The target was adenine phosphoribosyltransferase from Erysipelotrichia: MNKKQQVILEVDQHVRSIPDFPKPGVLFKDIVPVFEHIDYCQKVIDVMLDELKENKIEFNKIVCPEARGFLFGVPLGLATKTGVVLARKANKLPLPGTKISYELEYGIEALEISKDSIQPGDKVLIVDDLLATGGSAKALGQIIELNKAEVSGVLFYLELTPLKGREALSKYKVLSIVPIET

The starting antibody Fv, with VH and VL each numbered sequentially: VH: QVQLQESGPGLVKPSETLSLTCTVSGGSINFYIYLWGWIRQPPGKGLEWIGSINYKGVTYYNPSLKSRVTISVDTSKNQFSLKMNSMTAADTAVYYCAREHTLVESFSEWEQLDFFLYWGQGTLVTVSS VL: QSALTQPPSVSGAPGQRVAISCTGSSAYIGDDNPVHWYQQLPRTAPKLLIYGNDKRASGVPDRFSGSQSGTSASLVITGLQPEDEADYFCQSFSDSTGYTVFGTGTKVTVL

This is the structural model for those sequences.
């Protein structure tokens, strides 16, 4: 078992599966305990950095969505000395910016980044906690490209593989640390 | 895309057991994020939730029906099933299976919702001598 | 406390506005009990229309809107079209019991 796999197994012991929350039969996967132990948080960030290096992902900007996206984006920004741009739900920003709507399996959401936060020629890493259907990351990719920048990669901690979000992001280099197949 | 299809007998005699199966295609039932539900609709009447089950077989039932209902899951066949004992004429209804979405990602958050997104086309079950 | 109650029917001419109420106890409609709405065309399965009180499901025209206040929820159809003639159901679950409940249903007639 390699060093990456050992770290993943160690951190996974702190991802809590809470049965019957909020109702009987529902399983809630809780990543909060990972962040309650800063050593485990550091190990997660180190694995993500190694993954970026191994795949030769070069970037001068990070974009991450609120709220859980910046739990990973900000530490990565600190570790790489890279600026972090927060994506918000549409109409939550004090300065109007670039908006895009995206479809979910059941509805429509909209994301926005601040005016001038992404500059032409930027090489942007998209970071979030979870790859589900890929809709939010695809929308962020479109926002970045509308600002004449490029997506250098898309990085997630968890991937819900049955939702096929990787296929929705096939235009980009997609990296995930922990696939969840069931 | 995900499709659900009910199968089973359309006619059940009074006091006998209804047995229905829902076959899921275009997606896996062996996945923790969803529940799988049975809902029925008597002719000309409203919808009644019967019960739900998760991929590991954890069930939850409408209390008015609980004493005579069993829902089961077979992830290897990508199916879940309904058995309802002691059928009466009042149980004549269209029976639907549906995928239930309870924890829904919205932006970078989990929302605690509980809606039925994909439904089977329904099967009429008539209880008659 | 009773289930979710809806008017049995409402009607309007094409282009008009109709509203459907869904009322219940605080166990089923409140700050922590989002209400969902379904459209059921004749001889078809219900289709999700509004979720989480006020969000439109995929493919639903913007003439459909939902809201919730107190122990009441509302579905509004503006610019009523002939194809909107259907049965409409609200739905929630109780966070104290976990029971899922559908409203009594409303038939919308387009005149």
């Amino acid at each position: 078992m390699n060093k990456k796999q050992q770290v993943i197994l160690e951190v996974d012991q702190h991802v809590r599966s809470i049965p019957d929350f909020p109702k009987p039969g529902v399983l809630f996967k809780d990543i909060v305990p990972v962040f309650e132990h800063i050593d485990y948080c550091q190990k997660v960030i180190d694995v993500m950095l190694d993954e970026l290096k191994e795949n030769k992902i070069e970037f001068n900007k990070i974009v991450c969505p609120e709220a859980r996206g910046f739990l990973f984006g900000v530490p990565l920004g600190l570790a790489t000395k890279t600026g972090v741009v927060l994506a918000r739900k549409a109409n939550k920003l004090p300065l109007p910016g670039t908006k895009i709507s995206y479809e979910l399996e059941y509805g429509i959401e909209a994301l926005e980044i601040s005016k001038d936060s992404i500059q032409p020629g930027d090489k942007v890493l998209i970071v979030d906690d979870l790859l589900a259907t890929g809709g939010s990351a695809k929308a962020l990719g479109q926002i970045i490209e509308l600002n004449k920048a490029e997506v250098s990669g898309v990085l997630f901690y968890l991937e819900l593989t049955p939702l096929k979000g990787r296929e929705a992001l096939s235009k980009y280099k997609v990296l995930s640390i922990v696939p969840i197949e069931t | 895309q995900v499709q659900l299809q009910e199968s089973g007998p359309g006619l059940v005699k009074p006091s006998e057991t209804l047995s229905l199966t829902c076959t899921v295609s275009g997606g896996s039932i062996n996945f923790y994020i969803y529940l799988w539900g049975w809902i029925r609709q008597p002719p000309g009447k409203g919808l009644e939730w019967i019960g739900s089950i998760n991929y590991k077989g954890v069930t939850y039932y409408n209390p008015s029906l609980k004493s005579r209902v069993t829902i089961s899951v077979d992830t290897s066949k990508n199916q879940f099933s309904l058995k309802m004992n002691s059928m009466t004429a009042a149980d004549t209804a269209v029976y639907y299976c549906a995928r239930e979405h309870t924890l829904v990602e919205s932006f970078s958050e989990w929302e605690q919702l509980d809606f039925f997104l994909y439904w089977g086309q329904g099967t009429l079950v008539t209880v008659s001598s | 406390q009773s289930a979710l109650t809806q008017p049995p029917s409402v009607s309007g001419a094409p282009g008009q506005r109709v509203a459907i109420s869904c009322t219940g106890s605080s166990a089923y409609i409140g700050d922590d009990n989002p209400v969902h709405w379904y459209q059921q065309l004749p001889r078809t399965a219900p289709k999700l229309l509004i979720y989480g009180n006020d969000k439109r499901a995929s493919g639903v025209p913007d003439r459909f809107s939902g809201s919730q206040s107190g122990t009441s929820a509302s579905l509004v159809i503006t610019g009523l079209q002939p194809e909107d003639e259907a049965d409409y159901f609200c739905q929630s679950f109780s966070d104290s019991t976990g029971y899922t409940v559908f409203g009594t249903g409303t038939k919308v007639t387009v005149l």

All structures and binding outcomes here were predicted by computation, not measured.

The first variant, VH L117W in CDR-H3, came out level with the starting design in the prediction. Tryptophan lay against target E105 and Y106 just as leucine had, so the larger side chain found no new partner. The starting design remained the current lead.

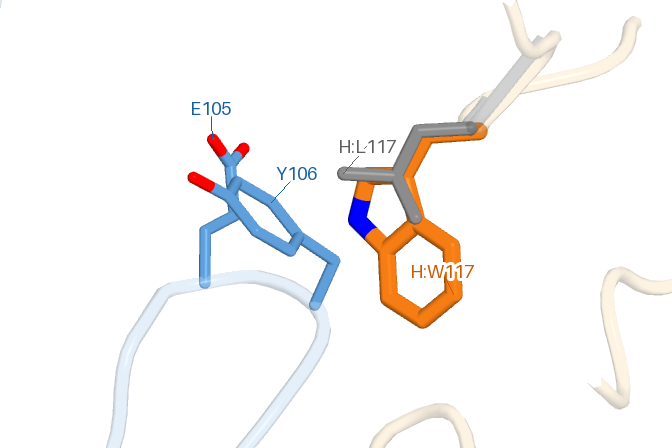
VH L117W beside target E105 and Y106, with the old side chain gray, the new one orange and target residues blue. Here and below, any dashes link polar atoms that lie close in one sampled model; the text follows the consensus of the predictions, so the two can differ.

VH L35E in CDR-H1 made a poorer predicted binder. Leucine had covered target G25 and V26, whereas glutamate formed a salt bridge with target K23. Nearby, VH Y32 lost contact with target L27, K29 and L160. The new charge pair apparently did not repay the lost packing.

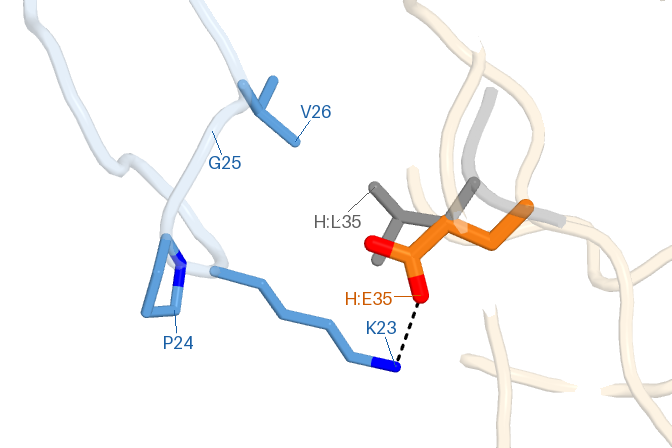
VH L35E with target K23, P24, G25 and V26.

With VH Y32I, also in CDR-H1, the modelled interaction got much weaker. Tyrosine had spanned target L27, K29, L160, I180 and T182, with a backbone hydrogen bond to T182. The variant could not be placed reliably, but a short, branched isoleucine probably could not cover that broad surface.

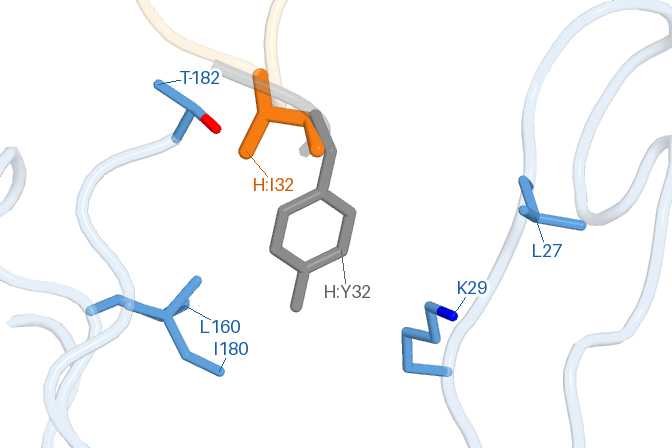
VH Y32I with target L27, K29, L160, I180 and T182.

VL A57W in CDR-L2 was inferior by the score. Alanine had only grazed target Y106 and G107, and tryptophan found no lasting contact. Despite gains elsewhere in CDR-H3, target Y106 lost its packing with VH F115 and its hydrogen bond with the VH E105 backbone, suggesting that the added bulk disturbed its neighbors.

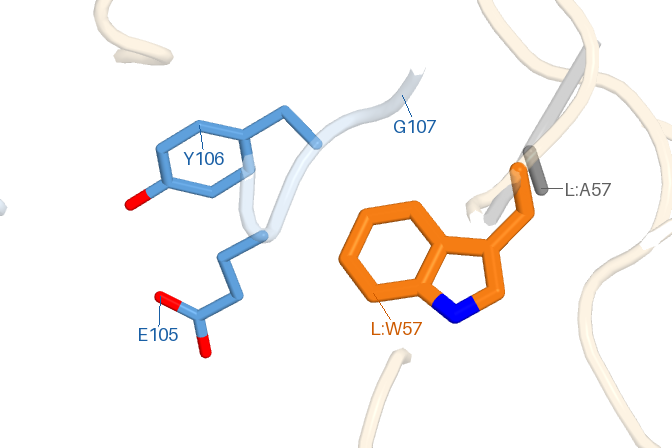
VL A57W near target E105, Y106 and G107.

VH N54H in CDR-H2 came out behind in the prediction. Asparagine had rested against target G25 and hydrogen-bonded to its backbone. No dependable structure emerged with histidine, whose ring may have fitted this close approach less well than the small amide.

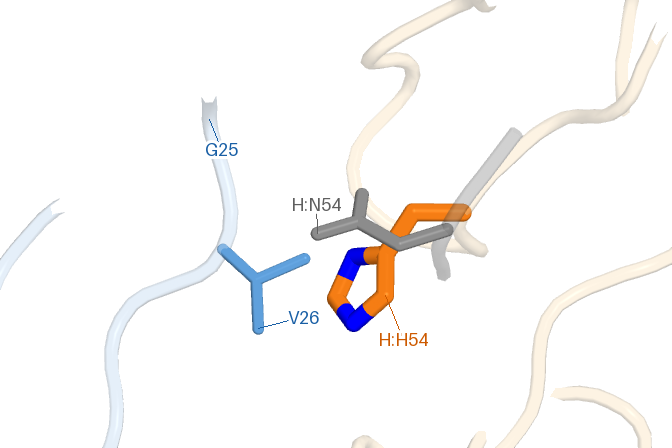
VH N54H beside target G25 and V26.

VH R99F in CDR-H3 gave a far poorer predicted binder. Arginine had formed a salt bridge with target E105, which phenylalanine could not supply. That loss was a plausible cause, although the variant's binding mode was uncertain.

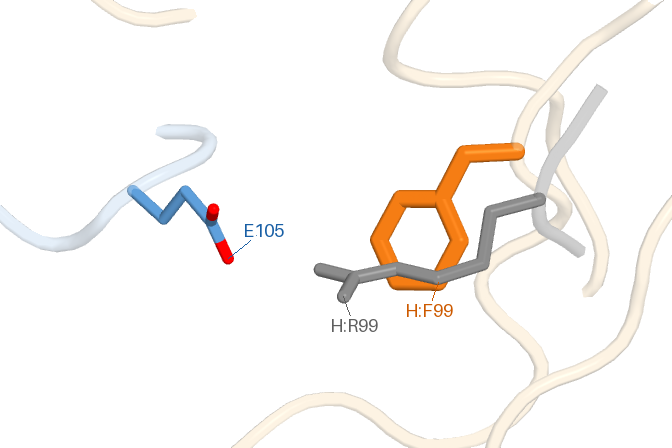
VH R99F with target E105.

The next variant combined VH R99S, L103V and S106A in CDR-H3 and fell far behind in the prediction. Originally, the arginine had paired with target E105, the leucine had nestled against target P22, V26 and F28, and the serine had hydrogen-bonded to target E109. No reliable complex was obtained. Losing the salt bridge would fit the VH R99F result, but no single mutation could be blamed.

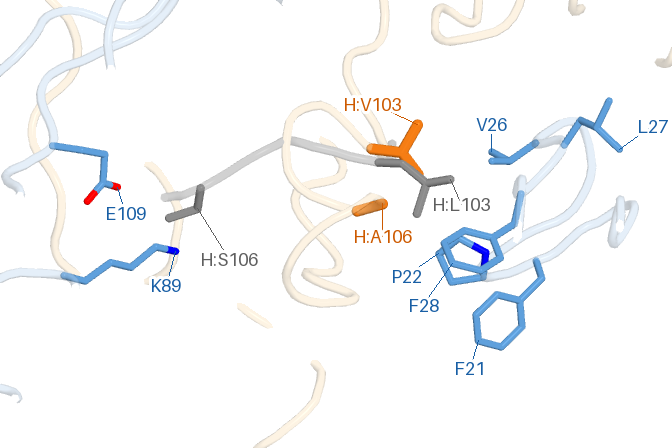
VH L103V and S106A with target F21, P22, V26, L27, F28, K89 and E109.

VH Y34E in CDR-H1 greatly weakened the modelled interaction. The tyrosine had leaned on target L163, a hydrophobic partner that would probably suit a carboxylate poorly. The variant's placement was too uncertain to confirm this.

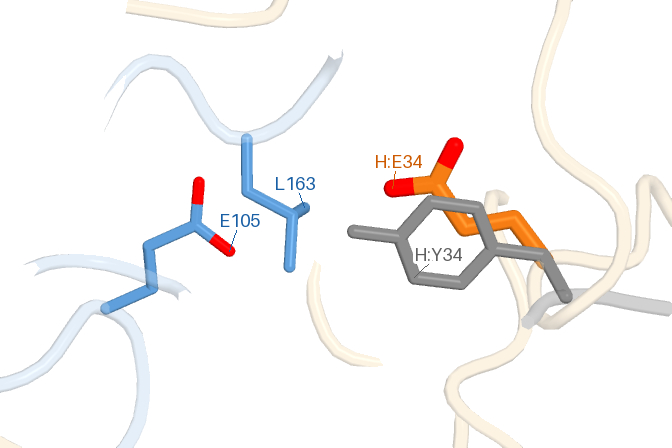
VH Y34E near target E105 and L163.

VH S108G in CDR-H3 came out far ahead in the prediction and became the current lead. Serine had touched target P65 and hydrogen-bonded to target D128 and the backbones of E66, R68 and G69. Glycine made only a backbone hydrogen bond to target R68. However, VH E105 gained a salt bridge with that arginine, and VH F107 gained a backbone hydrogen bond with target A67. Glycine's small size and flexibility may have let the loop settle better, outweighing contacts lost here and at target F21, K23 and I180.

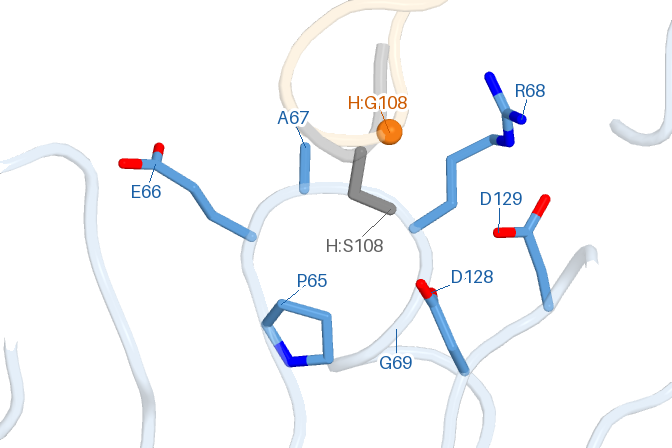
VH S108G with target P65 through G69, D128 and D129.

On this background, the framework mutation VL Y51R was inferior by the score and was set aside. Tyrosine had lain against target Y106 and G107. Arginine kept the Y106 contact and hydrogen-bonded to its backbone, but gave up G107. VH L117 also lost target Y106, and VH L103 lost target P22. Other contacts were gained, so the cause was unclear.

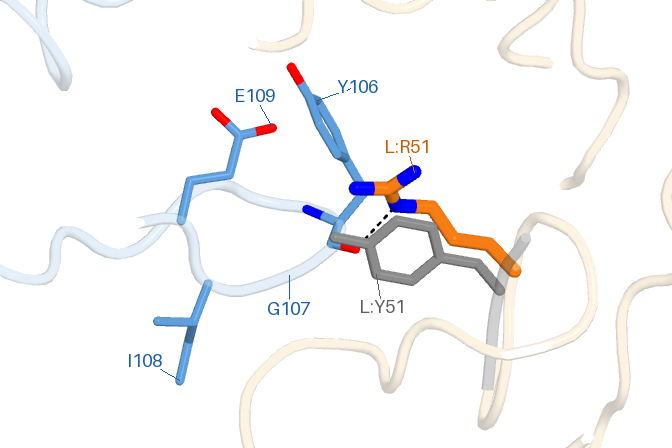
VL Y51R with target Y106, G107, I108 and E109.

Combining VH I33F in CDR-H1, VH F107Y in CDR-H3 and VL Y51R produced a better predicted binder, and all three mutations entered the current lead. VH F33 pressed against target L160, which isoleucine had scarcely reached. VH Y107 lost target E66 but kept the contacts with target A67, K89, E109 and L111. It added a backbone hydrogen bond to target E109, and its hydroxyl bonded to the target A110 backbone. VL R51 engaged target Y106 as before. Since that mutation had been unfavorable alone, the gain probably involved one or both VH changes, though neither was isolated.

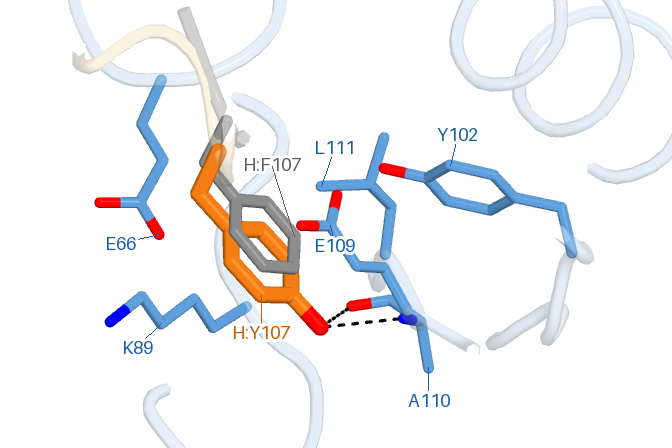
VH F107Y with target E66, K89, Y102, E109, A110 and L111.

VH Y34M was far inferior to the current lead by the score, and it yielded no trustworthy complex. Methionine was hydrophobic, yet like glutamate it failed to replace the tyrosine against target L163. Together, these variants suggested that the ring's shape, or perhaps its hydroxyl, mattered beyond hydrophobicity.

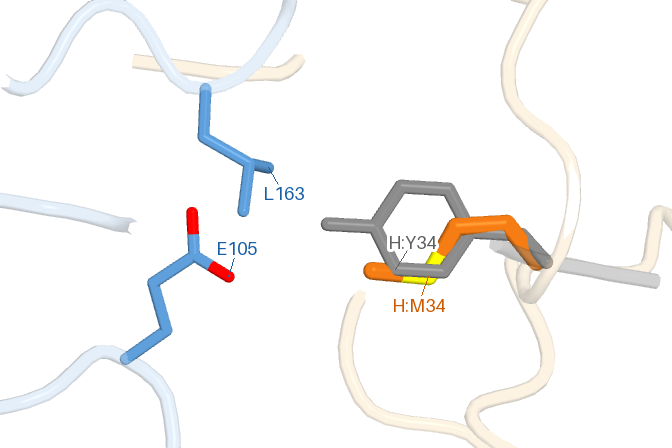
VH Y34M near target E105 and L163.

With VL G98W in CDR-L3, the modelled interaction got stronger, and this variant became the current lead. Glycine had merely brushed target P22 and K23, while tryptophan packed against both. VH T102 also reached target P22, although VL T100 lost its hydrogen bond to target K23. The indole likely offered a broad surface for the proline ring and the lysine's aliphatic stem.

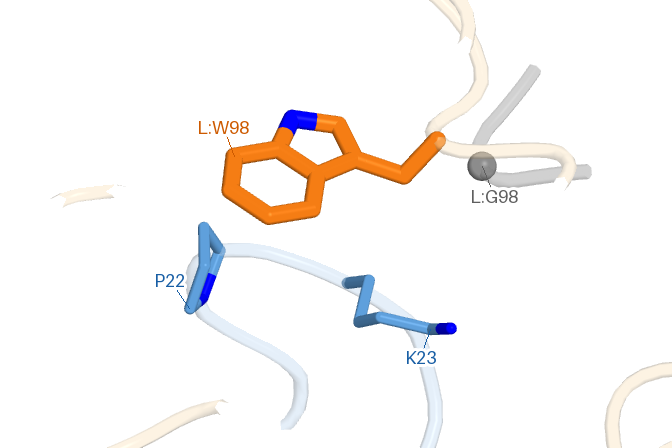
VL G98W beside target P22 and K23.

A variant carrying VH Y32N, VH Y107G and VL Y99E came out far behind in the prediction. It removed the VH Y32 ring from target L27, K29, L160 and I180, and the VH Y107 ring from target K89, E109 and L111. VL Y99, in CDR-L3, had made no consistent target contact. Lost aromatic packing was a reasonable explanation, but the binding mode was unresolved and the mutations' effects could not be separated.

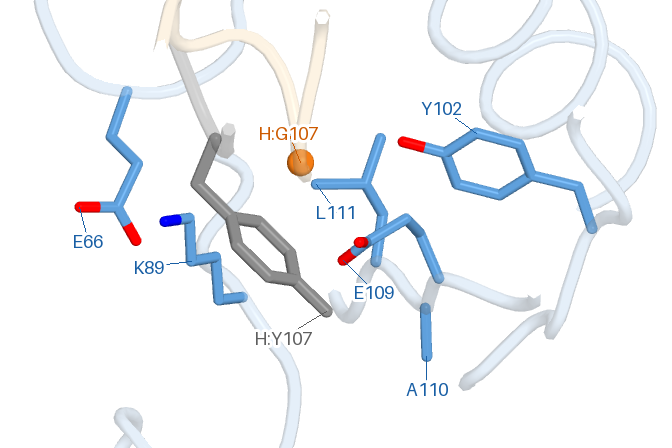
VH Y107G with target E66, K89, Y102, E109, A110 and L111.

VH Y60H in CDR-H2 left the modelled interaction essentially unchanged and was not kept. Tyrosine had contacted target K23 and P24, and histidine retained only P24. New packing of VH Y107 against target A110 and VH L117 against target Y106 may have offset the loss.

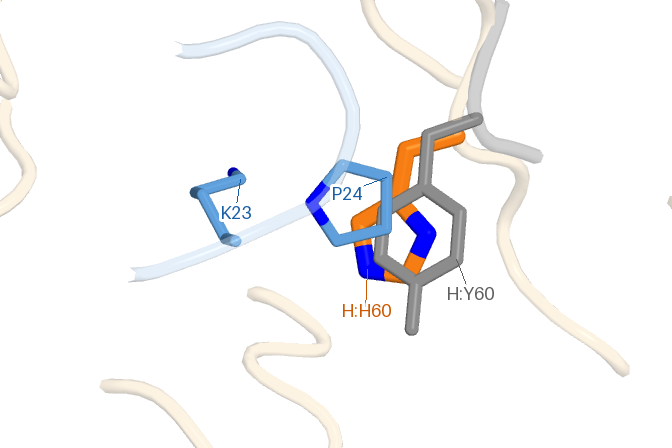
VH Y60H beside target K23 and P24.

The best design overall carried VH I33F, F107Y and S108G with VL Y51R and G98W. It was a far better predicted binder than the start, with a confidently modelled interface.

Its sequence was: VH: QVQLQESGPGLVKPSETLSLTCTVSGGSINFYFYLWGWIRQPPGKGLEWIGSINYKGVTYYNPSLKSRVTISVDTSKNQFSLKMNSMTAADTAVYYCAREHTLVESYGEWEQLDFFLYWGQGTLVTVSS VL: QSALTQPPSVSGAPGQRVAISCTGSSAYIGDDNPVHWYQQLPRTAPKLLIRGNDKRASGVPDRFSGSQSGTSASLVITGLQPEDEADYFCQSFSDSTWYTVFGTGTKVTVL

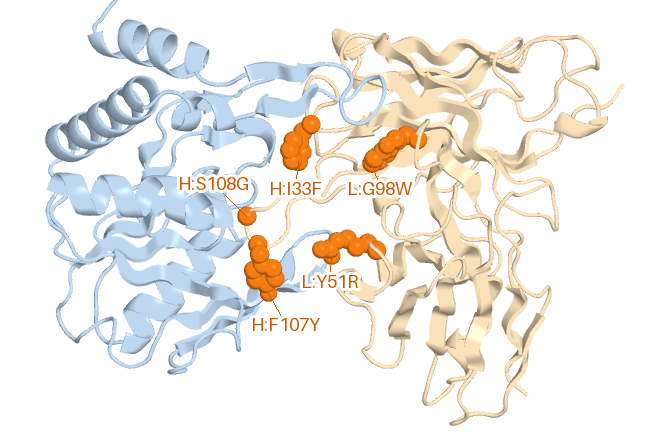
The final complex, with the target pale blue, the binder pale orange and side chains that differ from the start as orange spheres.

For this target, the predictions favored an aromatic CDR-H1 over the hydrophobic patch around target L160 and L163, especially tyrosines at VH 32 and 34. In CDR-H3, they favored arginine at VH 99 facing target E105, and glycine at VH 108 with VH E105 paired to target R68. An aromatic at VH 107 accompanied every lead, though its contribution was never isolated. Along target P22 to V26, they preferred leucine at VH 35, asparagine at VH 54 and tryptophan at VL 98, while VH E100 and D114 paired with target K23.

VH 60 tolerated histidine and VH 117 tolerated tryptophan, without predicted benefit. The predictions argued against replacing the CDR-H1 tyrosines or VH R99, trading packing for charge at VH 35, adding bulk at VL 57, or introducing VL Y51R alone.